# Designing a minibinder for a barstar family protein

How can a small helical protein grip a surface where charged side chains lie beside exposed aromatic rings and a glycine-rich loop? It has to cover the nonpolar parts while giving partners to the polar groups it takes out of water. This is the problem posed by a barstar family protein from the Rhizobium/Agrobacterium group.

Target sequence: MPLIIDCDGIANVEEFWDRYESSVGAESARFFGRNLNAIWDALEGGGPGCPDATHVIFKNAAKLRDLKTHSGDNFLAILREIATNVSSIRVEVL

Starting binder, 65 residues: DEKDKKLIIKYAEHVKKETKKGKEISVLRELINKLLKASKEYLKDPEIKRYYEMLKKIKEELDKQ

A model of the two together, with the target as the first chain:
């Protein structure tokens, strides 16, 4: 049973992290770093933010297309890169 | 509370594991600082104090790199 994280309605990076934390739950979100390195550690290494699922789907990811990281990088492109490189669980960006 | 202690222990073990793997230092340092801060509320618990000291040692080692 996949964990579906619906990106519809997300207008900025802060809202994405809020949606992610809500999706993984308060316990998993405890100590989560709210950045792309942190989500990579969570999905691949089981660090803070790790979902209780072996399959995660970021749905409606096109809604993230205009988001930038603090350093100005394309947020969606990096999220897709993370999804491609994570092997411990299945991560899809649709 | 007991949930916080459980999570502190869980993620301190995660830090220990990932440090041995050579995980990116910035991610580990950020997590270690959060865990050290949270652990200070529970230092009377001997198990938490042991992990607190372990985390301080790991942080010192990372800071030398």
């Amino acid at each position: 049973m996949p964990l579906i994280i619906d990106c519809d309605g997300i207008a900025n990076v802060e809202e994405f992290w809020d949606r992610y934390e809500s999706s993984v739950g308060a316990e998993s979100a405890r100590f989560f770093g709210r950045n792309l390195n942190a989500i990579w550690d969570a999905l691949e290494g089981g660090g803070p933010g790790c979902p209780d699922a072996t399959h995660v789907i970021f749905k409606n990811a096109a809604k993230l297309r205009d988001l930038k990281t603090h350093s100005g990088d394309n947020f969606l492109a990096i999220l897709r890169e993370i999804a491609t490189n994570v092997s411990s669980i299945r991560v899809e960006v649709l | 509370d007991e949930k916080d202690k459980k999570l502190i222990i869980k993620y301190a073990e995660h830090v220990k594991k990932e440090t041995k793997k050579g995980k990116e230092i910035s991610v580990l340092r950020e997590l270690i600082n959060k865990l050290l801060k949270a652990s200070k509320e529970y230092l009377k618990d001997p198990e938490i104090k042991r992990y607190y000291e372990m985390l301080k040692k790991i942080k010192e080692e990372l800071d030398k790199q």

All structures and binding outcomes here are computed rather than measured. Each candidate makes one change to the parent, the best design up to that point.

## 1. Y11F

What happens when Y11F removes a hydroxyl from the binder's first helix? The change is predicted to be neutral, and the parent stays. Both rings rest against target F31, G47 and P48, which suggests that the hydroxyl adds little. Binder H14 picks up packing against target D41 and G46, with no evident benefit.

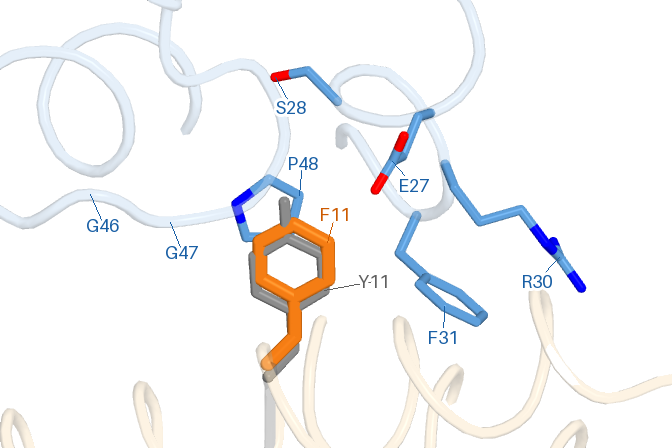
Y11F is shown near target F31, G47 and P48, with the old side chain gray, the new one orange and target residues blue. Dashes in these pictures mark polar contacts in a single prediction; a bond that most other predictions lack is treated as absent in the text.

## 2. D4T

How does D4T, near the start of the first helix, compare with the parent? It scores about level and is not kept. The salt bridge to target R30 becomes a hydrogen bond, and binder I8 loses contact with target F31. An uncharged polar partner apparently serves this arginine adequately.

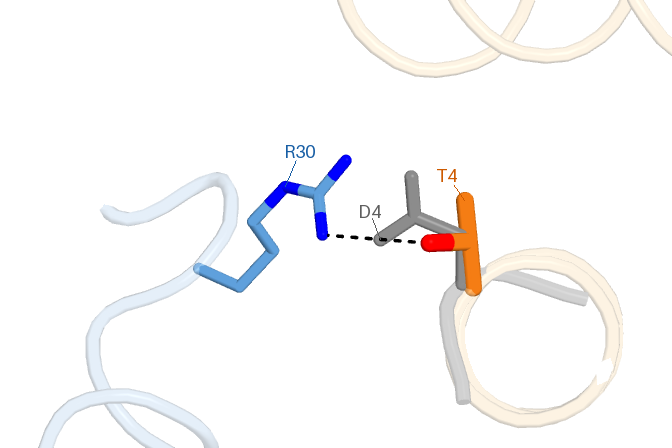
D4T is shown with target R30.

## 3. D4R

What does D4R do at the same position? Computed binding goes down, so D4 stays. The new arginine lies against target R30, putting two positive charges where there was a salt bridge. Since threonine is tolerated, repulsion is a likelier cause than the missing negative charge.

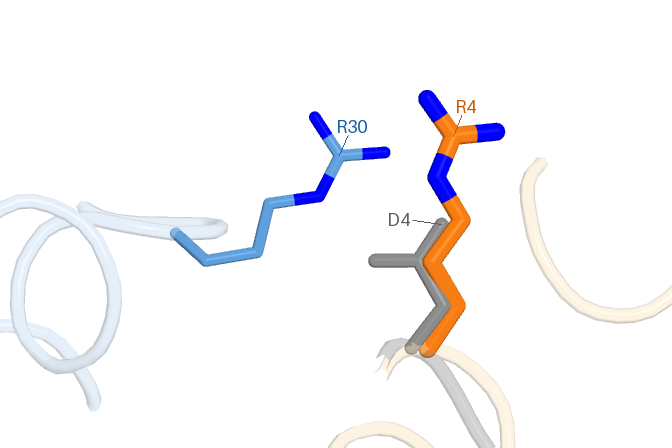
D4R is shown with target R30.

## 4. E24H

How does E24H, in the loop between the first two helices, fare? It comes out ahead in the prediction and becomes the parent. The glutamate only grazes target N37, whereas histidine packs against target W40 and D41. Covering the tryptophan and removing a negative charge near the aspartate may both help.

Elsewhere, binder L31 gains contact with target F31 while binder I8 loses it, and binder E30 gives up its hydrogen bond to target N35.

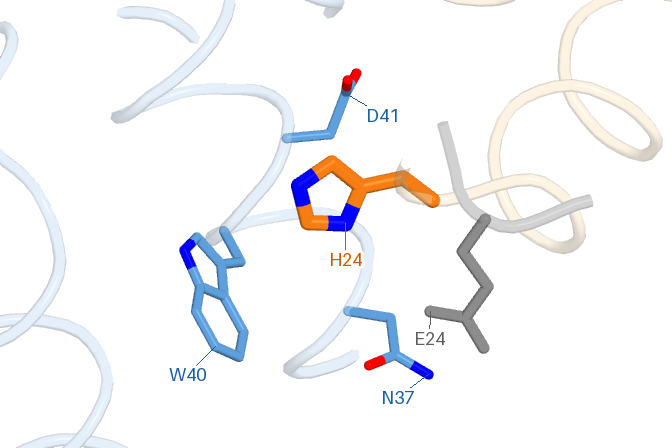
E24H is shown with target N37, W40 and D41.

## 5. K34M

What follows from K34M in the second helix? The modelled interaction gets weaker, and the change is dropped. Lysine both leans on target F31 and donates hydrogen bonds to the backbone of target F31 and F32. Methionine keeps the packing but has no side-chain donor, which probably explains the loss.

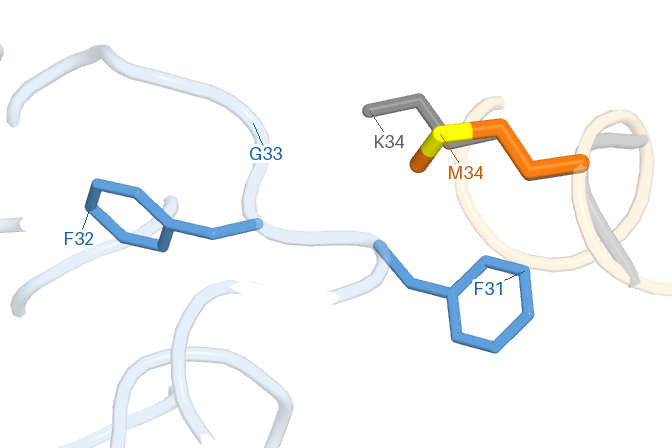
K34M is shown with target F31, F32 and G33.

## 6. K17D

How does the design respond to K17D, a charge reversal in the first helix? It scores below the parent and is set aside. Lysine just brushes target G45, and aspartate makes no lasting contact, so contacts explain little. Extra negative charge near an acidic patch, or aspartate's poor fit in helices, could be responsible.

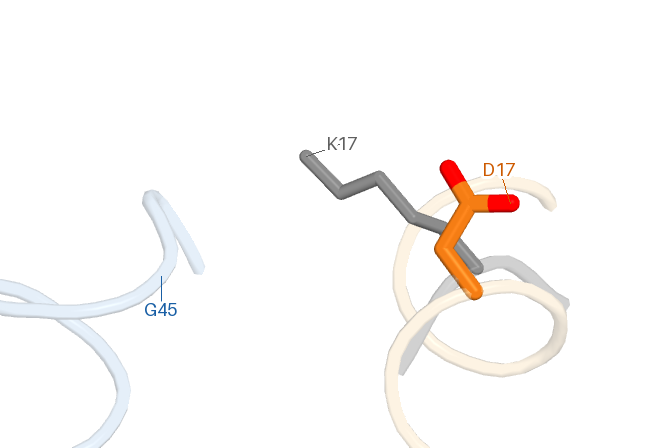
K17D is shown with target G45.

## 7. L7Y

What is the effect of L7Y in the first helix? Computed binding drops sharply, so L7 stays. Leucine packs against target E27 and R30, whose side chains have nonpolar stems. Tyrosine touches and hydrogen-bonds to E27 but loses R30, and binder K3 forms a salt bridge with E27. These new polar contacts apparently cannot make up for leucine's fit.

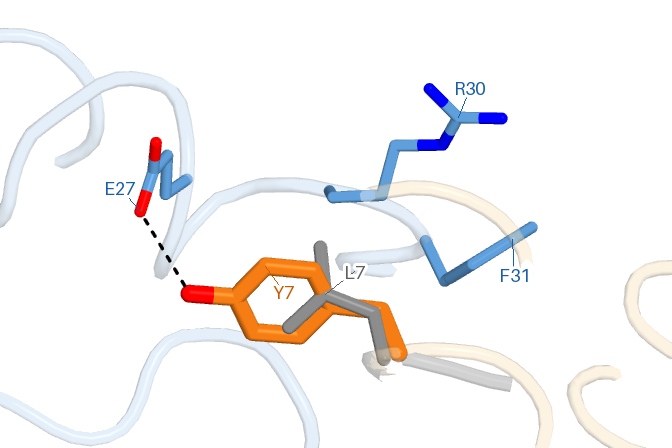
L7Y is shown with target E27, R30 and F31.

## 8. L28M

Where does L28M, in the second helix, leave the design? The modelled interaction gets stronger, and this candidate becomes the parent, carrying E24H + L28M. Both side chains make only glancing contact with target D41, so the contacts do not explain the gain. Flexible methionine may settle more easily among its binder neighbours.

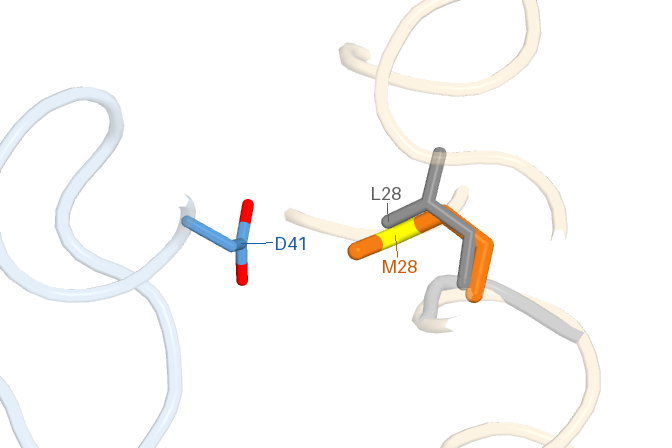
L28M is shown with target D41.

## 9. L31F

How does L31F, further along the second helix, perform? It falls far behind in the prediction and is discarded. Binder L31 sits against target F31 and P48. With phenylalanine the complex cannot be modelled reliably, so no new contacts can be described. The larger, rigid ring may not fit the space.

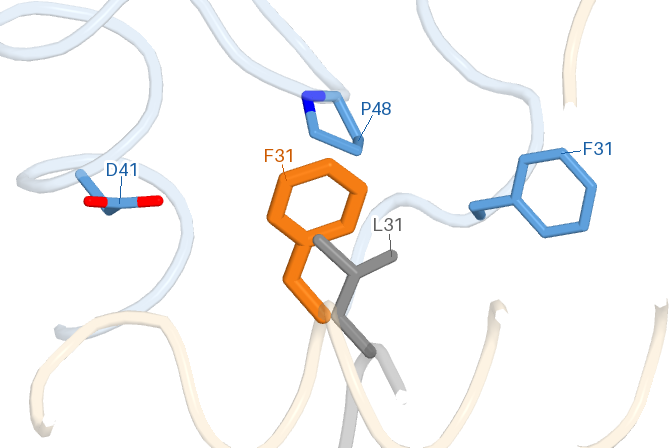
Binder change L31F is shown with target F31, D41 and P48.

## 10. K34R

What does K34R do to computed binding? It leaves it about the same, and lysine is retained. Arginine still packs against target F31 and donates a backbone hydrogen bond, to F31 instead of F32. Binder I8 gains contact with target F31 as binder L31 loses it. Taken with K34M, this suggests a preference for a long, positively charged donor.

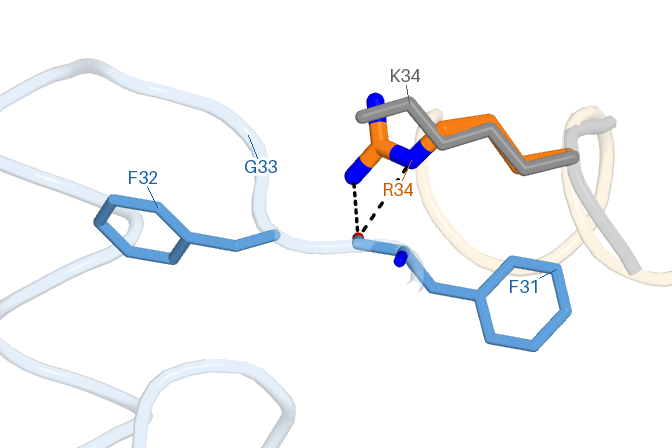
K34R is shown with target F31, F32 and G33.

## 11. A38E

How does A38E in the binder's second helix turn out? It is predicted to be neutral and is not carried forward. Glutamate keeps alanine's contact with target F31 and adds a salt bridge to target R30. The cost of stripping water from the charges may cancel their attraction.

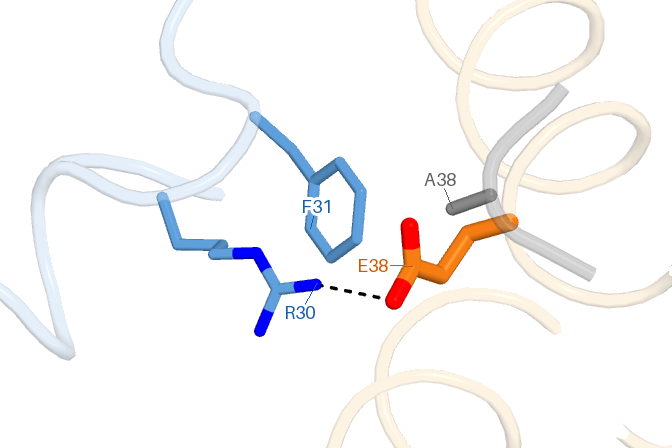
Binder change A38E is shown with target R30 and F31.

## 12. Y11H

What comes of Y11H in the first helix? The candidate scores on a par with the parent, which is unchanged. Histidine covers target F31, G47 and P48, just as tyrosine and phenylalanine do. All three offer a flat ring, and that shared shape may matter more than polarity.

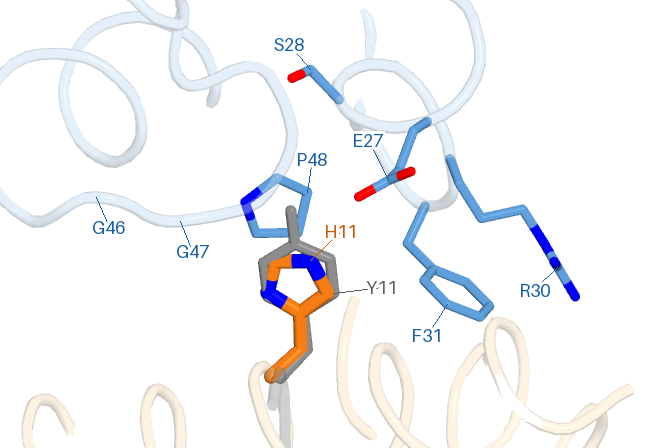
Y11H is shown near target F31, G47 and P48.

## 13. L7H

How does the first helix take L7H? The change is predicted to be deleterious, and leucine stays. Histidine keeps contact with target E27 but loses target R30, as tyrosine does. The smaller penalty may reflect its smaller ring, though neither seems to span both target residues as leucine can.

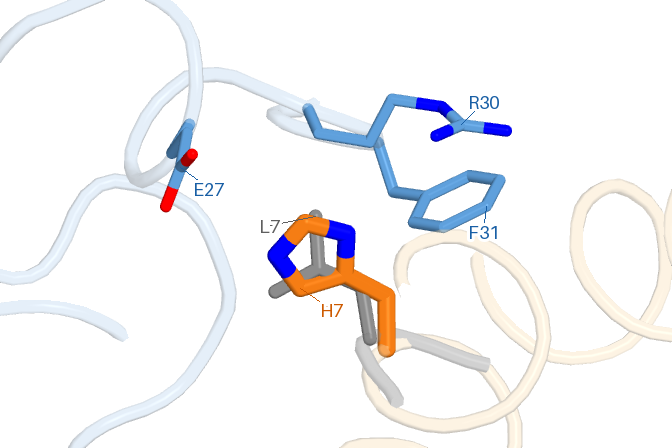
L7H is shown with target E27, R30 and F31.

## 14. V27A

What results from V27A, early in the second helix? Computed binding goes up, making E24H + V27A + L28M the parent. Valine touches target N37, A38 and D41, while alanine touches only N37. However, binder S26 now hydrogen-bonds to target N37, binder M28 packs against target D41, and binder I8 regains target F31.

The smaller side chain may let the helix seat better, and alanine also favors helical structure. The gain comes even though binder L31 loses contact with target F31 and binder K34 loses its backbone bond to target F32, so that particular bond appears dispensable here.

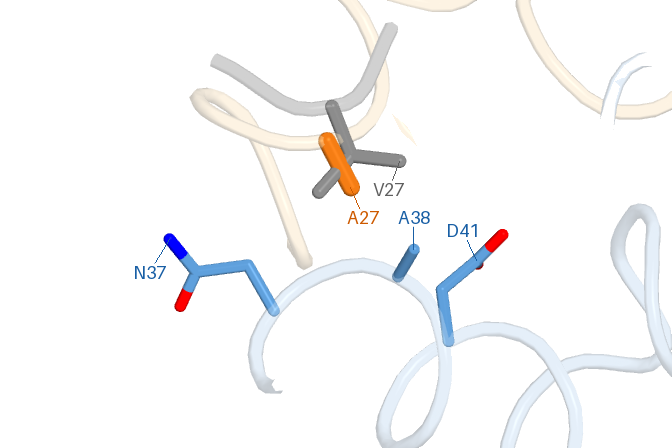
V27A is shown with target N37, A38 and D41.

## 15. I9V

What does I9V in the first helix do? The modelled interaction holds steady, and the change is not adopted. Neither residue consistently reaches the target, which fits the outcome. Binder L7 gains contact with target F31, to no clear effect.

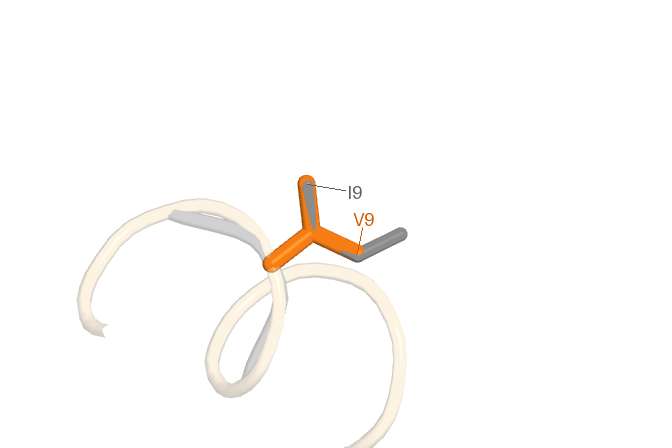
I9V is shown with no target residue close enough to be drawn.

## 16. E18L

How does E18L, late in the first helix, compare? It comes out even in the prediction, so the parent stands. Glutamate sits near the similarly charged target D41, while leucine scarcely reaches it. Removing that charge brings no clear gain, perhaps because water already screens the repulsion.

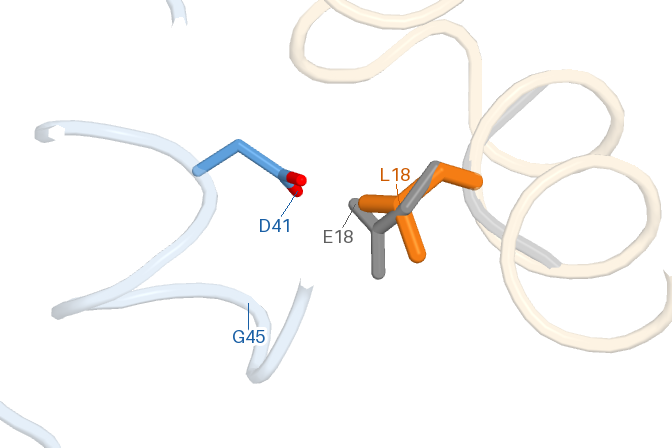
E18L is shown with target D41 and G45.

## The best design

The best design carries E24H + V27A + L28M. It scores far above the starting binder, and its interface is predicted with confidence.

Final sequence: DEKDKKLIIKYAEHVKKETKKGKHISAMRELINKLLKASKEYLKDPEIKRYYEMLKKIKEELDKQ

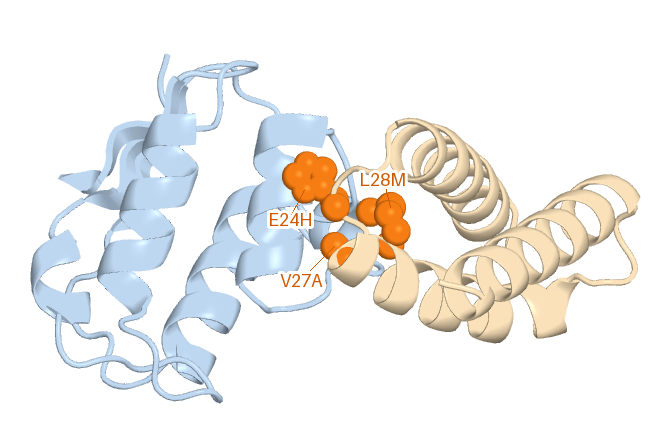
The final complex is shown with the target pale blue, the binder pale orange and the side chains that differ from the start as orange spheres.

## What this target wants from a binder

The predictions favor close packing around target F31 and P48, supplied by binder I8, Y11, L31, K34, L35 and A38. Position 11 accepts any of the three rings tried, and position 34 prefers lysine or arginine to methionine. Leucine suits binder position 31, and also position 7, where it spans target E27 and R30. Facing that arginine, position 4 does equally well with aspartate or threonine.

Around target N37, W40 and D41, the predictions favor histidine at binder position 24, a small alanine at 27 and methionine at 28. Binder H14 hydrogen-bonds to target D41 and the G45 backbone, while binder S26 and E30 bond to target N37 and N35, although none of these three binder positions is varied.

The predictions argue against rings at binder positions 7 and 31, arginine at 4 and aspartate at 17. Adding a salt bridge at 38 or removing the negative charge at 18 brings no computed advantage on its own.